# Antibody Fv designs against a green plant CSD domain-containing protein

The target, a CSD domain-containing protein from Viridiplantae: MGENRMTGKVKWFDDQKGYGFISPDDGGDDLFVHQSSIRSEGFRSLADGEEVEYVVESSEGRPKAIEVTGPNGNPFMQDNFS

The starting Fv, numbered sequentially along each chain: VH: EVQLVESGGGLVKPGGSLKLSCAASGFTFSDYDMSWVRQTPEKRLEWVAMIKDDGNKTYYPDSVKGRFTISRDNAKNTLYLQMSSLRSEDTAMYYCARNGIKFELEYWGQGTLVTVSS VL: DIQMTQSPASQSASLGESVTITCLASQTVAYVLAWYQQKPGKSPQLLIYAADDLADGVPSRFSGSGSGTKFSFKISSLQAEDFVSYYCQQSYLPPYTFGGGTKLEIK

A model of the two together, with the target as the first chain:
């Protein structure tokens, strides 16, 4: 009950600047995402076109995506090759 | 080669209506968001509308909201701007522009002049 | 609405000099800021997007910097064709507002 997780696709993400935008699946406005809001076991990045889940946070009149994960709430994982 | 060609500008009285067209070629039109931008006689640039690539979402500033309607026909590679309740401050050169993936206006047409005068 | 304050409104300079143009945003626009050049009688042309990325075919004497609310655009080693008008635009939050422009004039 109660969590307001949304689904969408990464429009683009810039690894050097640490930000990008997500296109919501419901057709809403594209949402700003900062690397600090990506849930990952390793490098915090997103791939263009990647499916994501997130929560919308309002801050000072500008909504953005936070708690950004892969499908089903799963954090992003590095390949397990070492 | 990317080409954007606007048409439909002209002289119109205050309170009147006009529909602008922009013919696109040289790229897959349905892959791109599109914008209209105007430039006033004082050379100010004003963004006036954007439409998402699939046509499902449109955006306007308050200055034209309710009076202007952006639309697209992806089968005809054409962008439109329906303008109504025109005012003298709407006098401008109207440009069609293609949005890039990072929201930049990468390609612009040559413009069509709209003059709103009594 | 996010207001973009561009300065100066006009600037005189000589060939070979460098100039810097500034845009201030009334609130953060992150890195979502572009710079355009407009030659007389022509439509604007994109020079820089995402604050500091050069568009294809744009000479390296053009550069951009900044983030958040303060952005700079610099032309190094001015050439004759550079004495035209320049505009910034934020595309972070609709309405996507432009700066007031800067006309660069040869001295």
């Amino acid at each position: 009950m109660g969590e307001n997780r949304m689904t969408g696709k990464v429009k683009w993400f810039d690894d050097q600047k640490g930000y990008g935008f997500i296109s919501p699946d419901d057709g809403g406005d594209d949402l700003f995402v900062h690397q600090s809001s990506i849930r990952s076991e390793g490098f915090r990045s997103l791939a263009d076109g990647e499916e994501v889940e997130y929560v919308v946070e309002s801050s000072e009149g500008r909504p953005k995506a936070i708690e950004v994960t892969g499908p089903n709430g799963n954090p992003f994982m590095q390949d397990n090759f070492s | 080669e990317v080409q954007l060609v606007e048409s439909g500008g002209g002289l119109v009285k205050p309170g009147g209506s006009l529909k602008l067209s922009c013919a696109a070629s040289g790229f897959t039109f349905s892959d791109y968001d599109m914008s209209w931008v105007r430039q006033t006689p004082e050379k100010r640039l004003e963004w006036v509308a954007m439409i998402k690539d699939d046509g499902n979402k449109t955006y306007y500033p308050d200055s034209v909201k309710g009076r202007f309607t952006i639309s697209r026909d992806n089968a005809k590679n054409t962008l439109y701007l329906q303008m109504s309740s025109l005012r003298s401050e709407d006098t401008a050169m109207y440009y069609c522009a293609r949005n890039g993936i990072k929201f930049e206006l990468e390609y612009w047409g040559q413009g069509t002049l709209v003059t709103v005068s009594s | 609405d996010i207001q973009m304050t561009q300065s100066p409104a006009s600037q005189s300079a000589s060939l070979g000099e460098s100039v810097t143009i500034t845009c201030l945003a009334s609130q953060t626009v992150a890195y979502v800021l572009a710079w355009y050049q407009q030659k007389p009688g022509k439509s604007p042309q994109l020079l820089i997007y995402a604050a500091d990325d050069l568009a294809d075919g744009v000479p390296s004497r053009f550069s951009g910097s900044g983030s958040g609310t303060k952005f700079s655009f610099k032309i190094s080693s001015l050439q004759a064709e550079d004495f035209v008008s320049y505009y910034c635009q934020q595309s972070y939050l609709p309405p996507y507002t432009f700066g007031g422009g800067t006309k660069l004039e040869i001295k």

Every structure and effect on binding described here was predicted by a computer model, and none was measured.

## Design 1

The starting Fv, serving as the template, received VH D33N and VL D52R, Y92F and L93I. VH Asp33 and VL Asp52 had formed salt bridges with target Lys11 and Lys17, respectively. VL Tyr92 had packed against target Phe21, Phe32 and Arg62 and made a backbone hydrogen bond to that arginine, which VL Leu93 also touched.

The predicted effect was strongly negative, and no reliable pose emerged. Removing acids beside target lysines may have been costly, although no substitution was isolated.

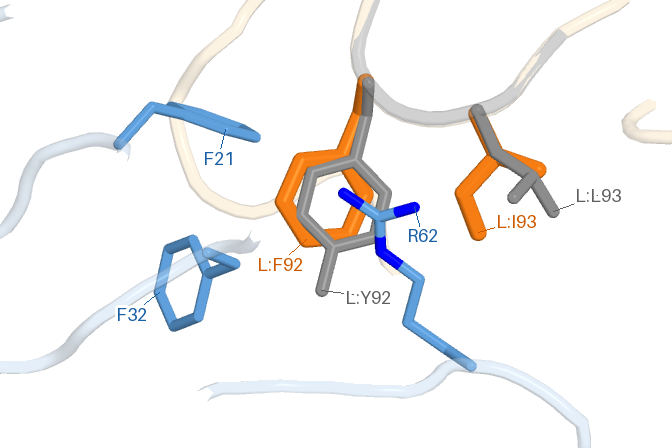
VL Y92F and L93I are overlaid on the template's pose near target Phe21, Phe32 and Arg62, with old side chains gray, new ones orange and target residues blue. Here and below, any dashes link polar atoms that lie close in one sampled model; the discussion ignores those that don't recur across predictions.

## Design 2

VL V32Q was paired with VL P94F. VL Val32 had rested against target Tyr19 and Phe21, while VL Pro94 had no steady contact.

This design scored below the template. The model could not place it confidently, so no contacts were available to explain the decline.

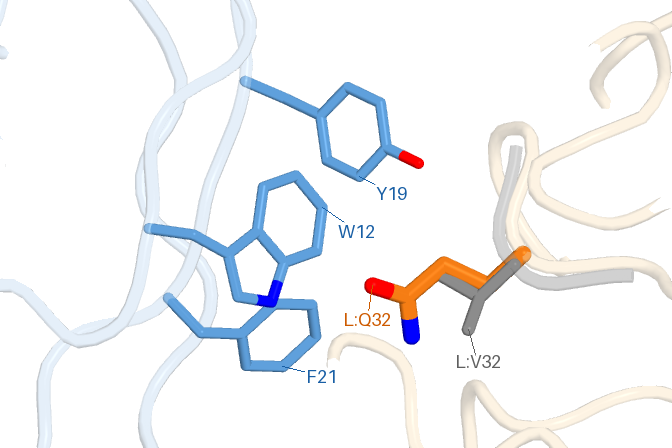
VL V32Q is overlaid on the template's pose beside target Trp12, Tyr19 and Phe21.

## Design 3

VL Y31F removed the hydroxyl from a ring lying against target Lys17 and Tyr19. VL L93S shortened a side chain that touched target Arg62.

Predicted binding was essentially unchanged, and the template stayed. VL Phe31 kept the same packing, suggesting that the hydroxyl was dispensable, while VL Ser93 only grazed the arginine.

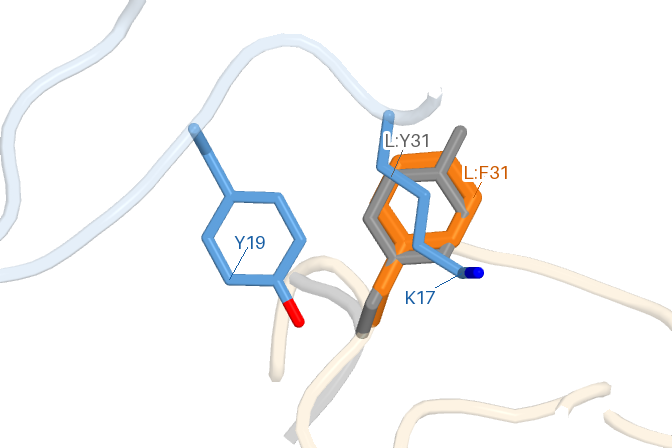
VL Y31F is shown with target Lys17 and Tyr19.

## Design 4

VL D52W replaced the acid paired with target Lys17, and VL Y92Q replaced the ring against target Phe21, Phe32 and Arg62.

Together they were predicted to diminish binding sharply, leaving no trustworthy pose. Lost charge pairing, lost aromatic packing or both could have been responsible.

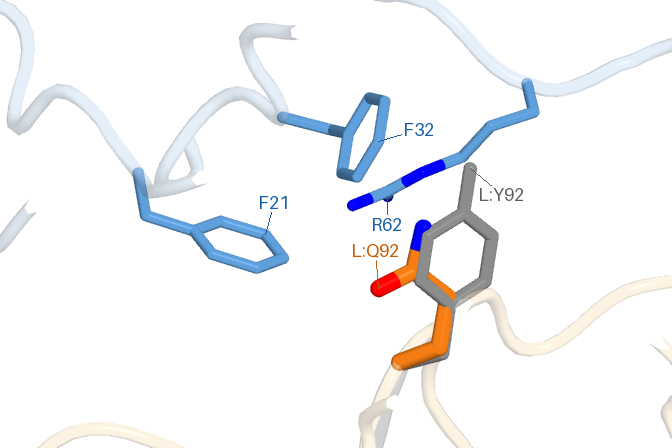
VL Y92Q is overlaid on the template's pose near target Phe21, Phe32 and Arg62.

## Design 5

VL V32Q returned, now with VH Y59R. VL Val32 had packed on target Tyr19 and Phe21, and VH Tyr59 had touched and hydrogen-bonded to target Asp29.

The pair was predicted to boost binding, and this design became the template. VH Arg59 formed a salt bridge with target Asp29 and hydrogen bonds to the backbone of target Gly27 and Gly28, although VH Lys52 and Lys57 lost their salt bridges. VL Gln32 lay against target Trp12, Tyr19 and Phe21, hydrogen-bonding to the tyrosine. A cation plausibly suited the acidic loop, and the contrast with design 2 showed that the outcome with glutamine depended on its companion substitution.

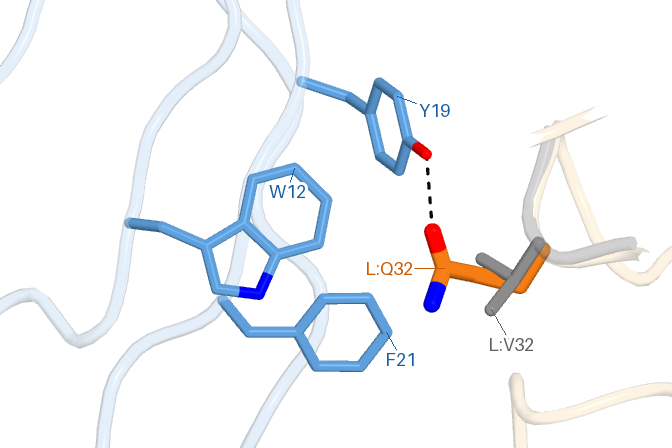
VL V32Q is shown among target Trp12, Tyr19 and Phe21.

## Design 6

VL Q27W was combined with VL Y31F. In the new template, VL Gln27 had touched and hydrogen-bonded to target Arg62, and VL Tyr31 had packed on target Lys17 and Tyr19.

The predicted effect was positive, so both were carried forward. VL Trp27 gave up the hydrogen bond but still lay against the arginine, and VL Phe31 preserved the earlier packing. An indole can interact favorably with a guanidinium group, making tryptophan a plausible contributor, though it was not tested alone.

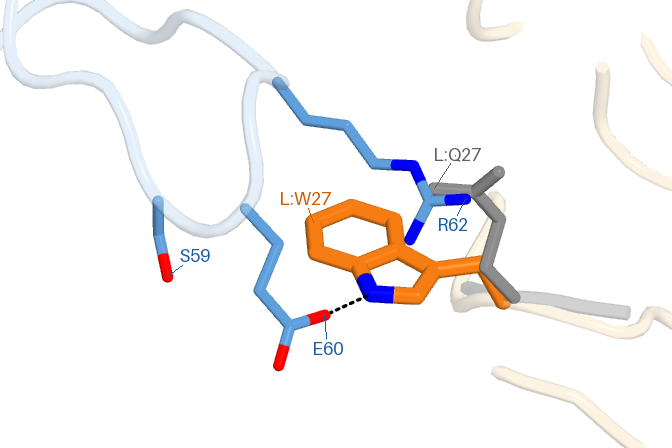
VL Q27W is shown near target Ser59, Glu60 and Arg62.

## Design 7

VH D33H and VL D52E altered the aspartates paired with target Lys11 and Lys17, respectively.

The design scored far below the template and had no dependable pose. Histidine removed a negative charge, whereas glutamate kept one but extended its reach. Either could have disturbed the pairing with lysine.

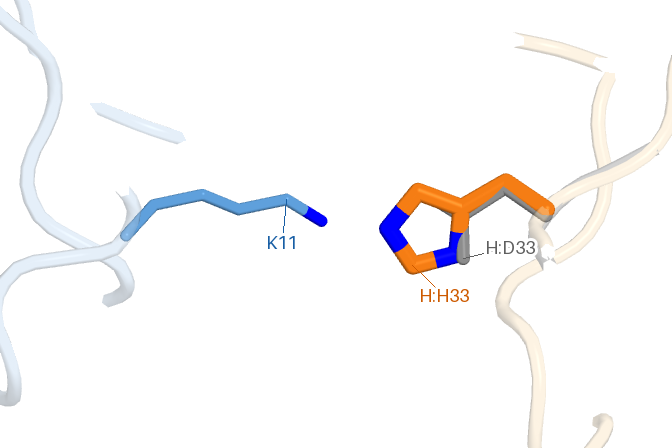
VH D33H is overlaid on the template's pose beside target Lys11.

## Design 8

VH K57R, I101M and F103V were introduced with VL Y92F. VH Lys57 had contacted target Gly27 and Gly28, and VH Ile101 target Trp12. VH Phe103 had packed on target Lys11, Phe21 and Asp30, and VL Tyr92 on target Phe32.

A large loss of binding was predicted. VH Arg57, VH Met101 and VL Phe92 stayed near their predecessors' partners, but VH Val103 scarcely reached target Lys11, and VH Asp33 lost its salt bridge. Shrinking the ring at VH 103 was a likely cause, since it removed the most obvious packing.

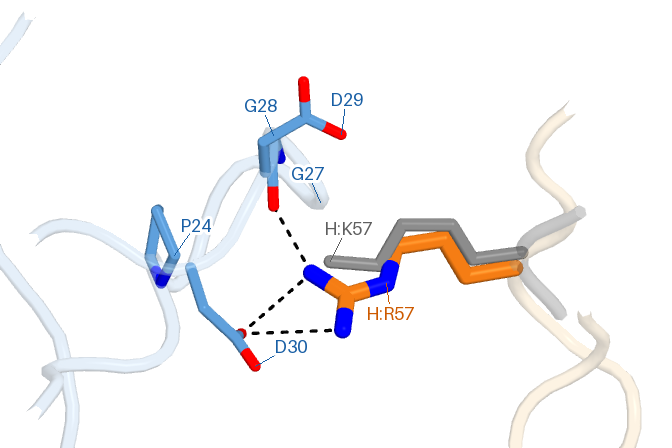
VH K57R is shown with target Pro24, Gly27, Gly28, Asp29 and Asp30.

## Design 9

VH D54K accompanied VL A30F, L93S and P94F. VL Ala30 had touched target Tyr19 and Phe32, and VL Leu93 target Arg62. Neither VH Asp54 nor VL Pro94 had a steady partner.

This combination scored above the template and replaced it. VL Phe30 packed on target Phe32, VL Ser93 on target Gly61 and VL Phe94 on target Arg62, while VH Lys54 made no lasting contact. VH Asn56 gained a hydrogen bond to the target Gly27 backbone. The added rings may have helped, and the gain came even though VH Asp33 lost its salt bridge and now sat near the like-charged target Asp30.

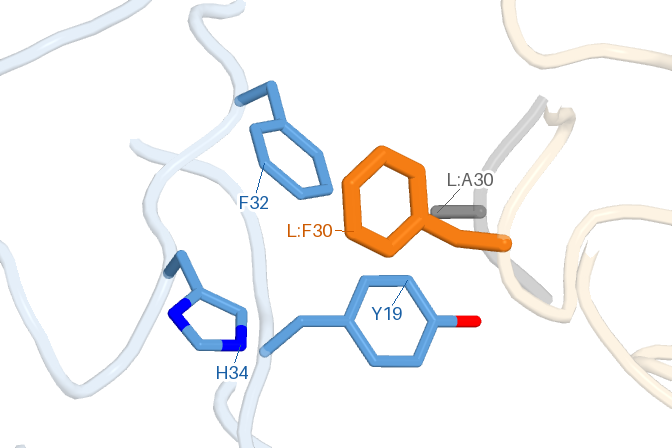
VL A30F is shown beside target Tyr19, Phe32 and His34.

## Design 10

VH I101S was combined with VL S91F, Y92D and F94W. VH Ile101 had packed on target Lys11 and Trp12, and VL Tyr92 on target Phe32. Target Arg62 had been grazed by VL Ser91, touched by VL Phe94 and linked to VL Tyr92 by a backbone hydrogen bond.

The predicted effect was heavily negative. VH Ser101 retained only a backbone hydrogen bond to target Trp12, and neither VL Phe91 nor VL Trp94 found a steady partner. VL Asp92 formed a salt bridge with target Arg62, which apparently could not offset the lost packing.

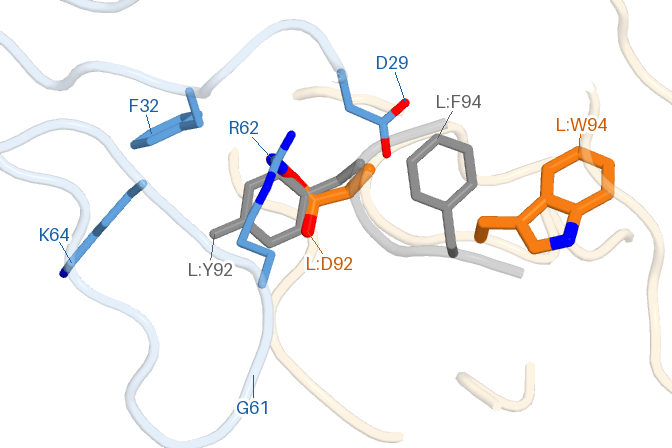
VL Y92D and F94W are shown with target Asp29, Phe32, Gly61, Arg62 and Lys64.

## Design 11

VH R59Y restored the starting tyrosine, alongside VH K102F. VH Arg59 had paired with target Asp29, while VH Lys102 had lain against target Trp12 and paired with target Asp14.

These substitutions were predicted to diminish binding greatly, and the pose was uncertain. Each removed a cation facing a target acid, which probably weakened charge complementarity.

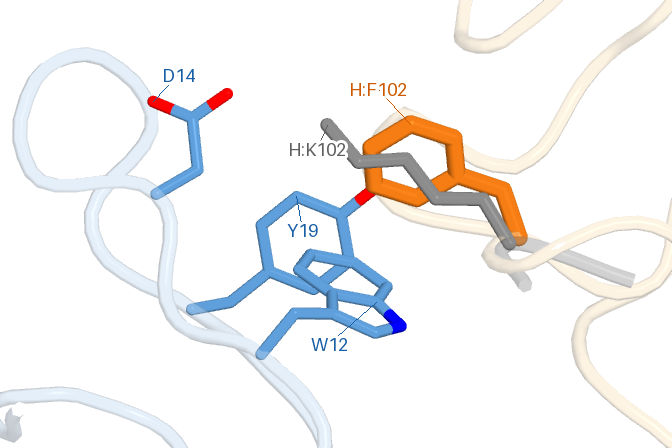
VH K102F is overlaid on the template's pose near target Trp12, Asp14 and Tyr19.

## Design 12

VL Q32L and Y96L put leucines in place of side chains that had hydrogen-bonded to target Tyr19 and Arg62, respectively.

The result scored well below the template, a large drop. VL Leu32 packed on target Tyr19 and Phe21 without a hydrogen bond, and VL Leu96 made no steady contact. Hydrophobic bulk seemed a poor replacement for polar contacts at one or both sites.

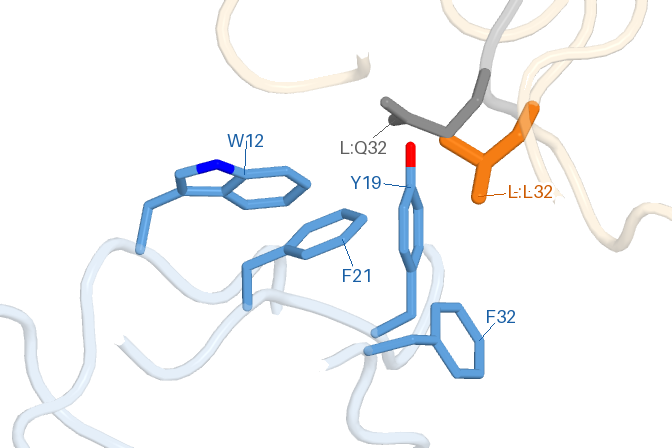
VL Q32L is shown among target Trp12, Tyr19, Phe21 and Phe32.

## Design 13

VH N56Q lengthened a residue hydrogen-bonded to the target Gly27 backbone. VL S91E put an acid where serine had only brushed target Arg62.

The predicted effect was about neutral, and neither was kept. VH Gln56 barely reached the glycine and VL Glu91 had no stable partner, but VH Asp33 regained its salt bridge to target Lys11. Small gains and losses may have cancelled.

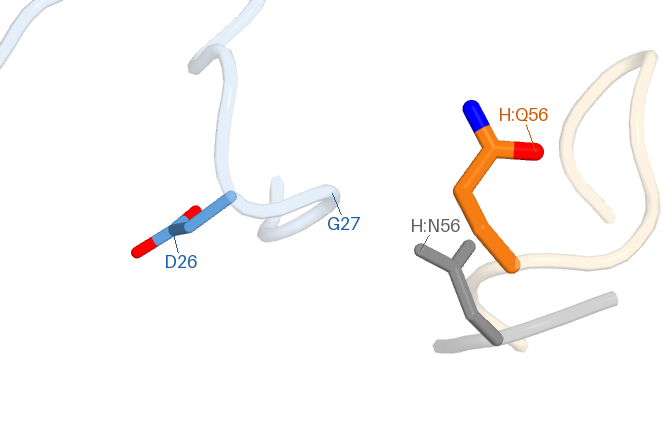
VH N56Q is shown beside target Asp26 and Gly27.

## Design 14

VH I101D and F103Y made CDR-H3 more polar. VH Ile101 had packed on target Lys11 and Trp12, and VH Phe103 on target Lys11, Phe21 and Asp30.

Binding was predicted to diminish. VH Tyr103 hydrogen-bonded to target Lys11 and Asp30, but VH Asp101 kept only the backbone hydrogen bond to target Trp12. As with serine in design 10, a short polar side chain at VH 101 lost the packing, which may explain the decline.

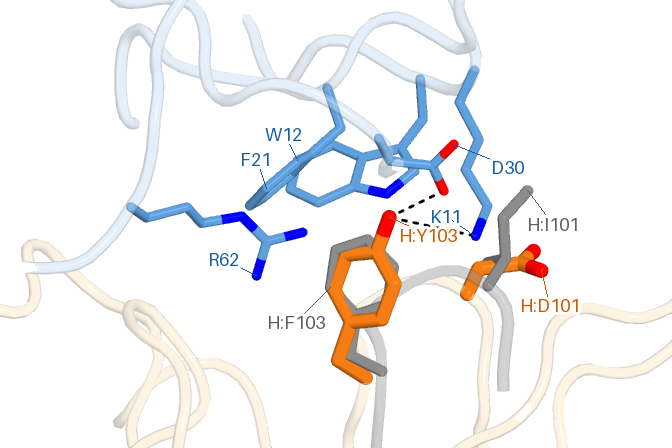
VH I101D and F103Y are shown with target Lys11, Trp12, Phe21, Asp30 and Arg62.

## Design 15

VL F30W and Y92R changed rings that had both packed on target Phe32. VL Tyr92 had also made a backbone hydrogen bond to target Arg62.

The design scored below the template. VL Trp30 reached target His34 as well as Phe32, while VL Arg92 still touched target Phe32 but lost the hydrogen bond. Placing a cation near the target's arginine may have been unfavorable.

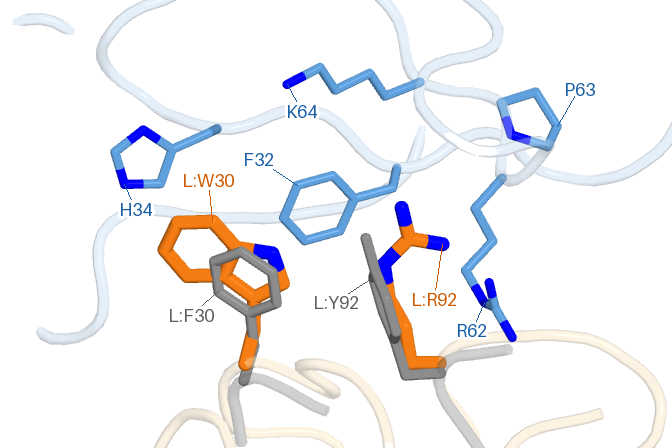
VL F30W and Y92R are shown with target Phe32, His34, Arg62, Pro63 and Lys64.

## Design 16

VL F31E replaced the ring against target Lys17 and Tyr19, and VL Q32W replaced the amide hydrogen-bonded to that tyrosine.

The predicted effect was markedly negative, a large loss with no credible pose. Glutamate may have sacrificed ring packing, or tryptophan may have crowded the target's aromatic surface.

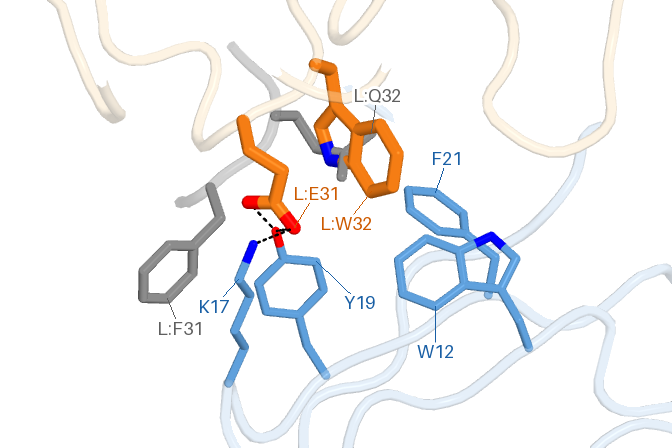
VL F31E and Q32W are overlaid on the template's pose near target Trp12, Lys17, Tyr19 and Phe21.

## What the predictions favored

Design 9 was the best overall and scored far above the start, with a moderately confident predicted interface. It carried VH D54K and Y59R and VL Q27W, A30F, Y31F, V32Q, L93S and P94F.

Its sequence: VH: EVQLVESGGGLVKPGGSLKLSCAASGFTFSDYDMSWVRQTPEKRLEWVAMIKDKGNKTRYPDSVKGRFTISRDNAKNTLYLQMSSLRSEDTAMYYCARNGIKFELEYWGQGTLVTVSS VL: DIQMTQSPASQSASLGESVTITCLASWTVFFQLAWYQQKPGKSPQLLIYAADDLADGVPSRFSGSGSGTKFSFKISSLQAEDFVSYYCQQSYSFPYTFGGGTKLEIK

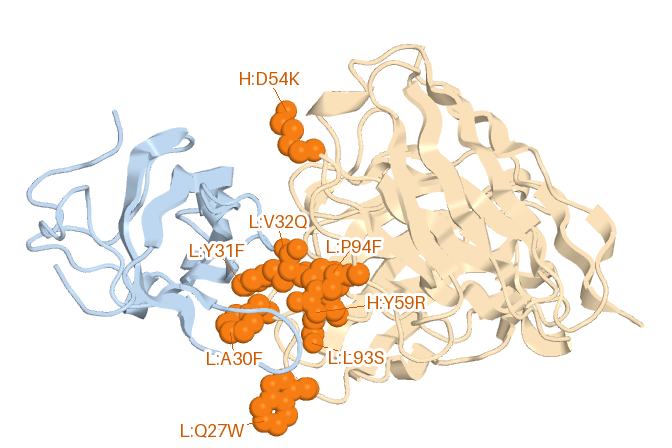
The final complex is shown with the target pale blue, the binder pale orange and side chains that differ from the start as orange spheres.

Substitutions always came in groups, so preferences at single positions remained inferences. Over the target's exposed Trp12, Tyr19, Phe21 and Phe32, the predictions favored hydrophobic or aromatic side chains: isoleucine at VH 101, phenylalanine at VH 103, rings at VL 30 and 31, and tyrosine at VL 92. VL 32 accommodated a glutamine hydrogen-bonded to target Tyr19. Around target Arg62, they favored phenylalanine at VL 94 and a hydrogen-bonding tyrosine at VL 96.

Complementary charges surrounded this packing. VH Lys52, Lys57 and Arg59 faced target Asp29 and Asp30, VH Lys102 paired with target Asp14, and VL Asp52 and Asp53 paired with target Lys17.

Every design that replaced VH Asp33, VL Asp52 or VL Tyr92 scored lower, although the VH Asp33 salt bridge itself was not essential. The predictions also argued against small or polar residues at VH 101, shrinking VH Phe103, removing cations opposite the target's acids, and trading well-placed hydrogen bonds for plain hydrophobic bulk.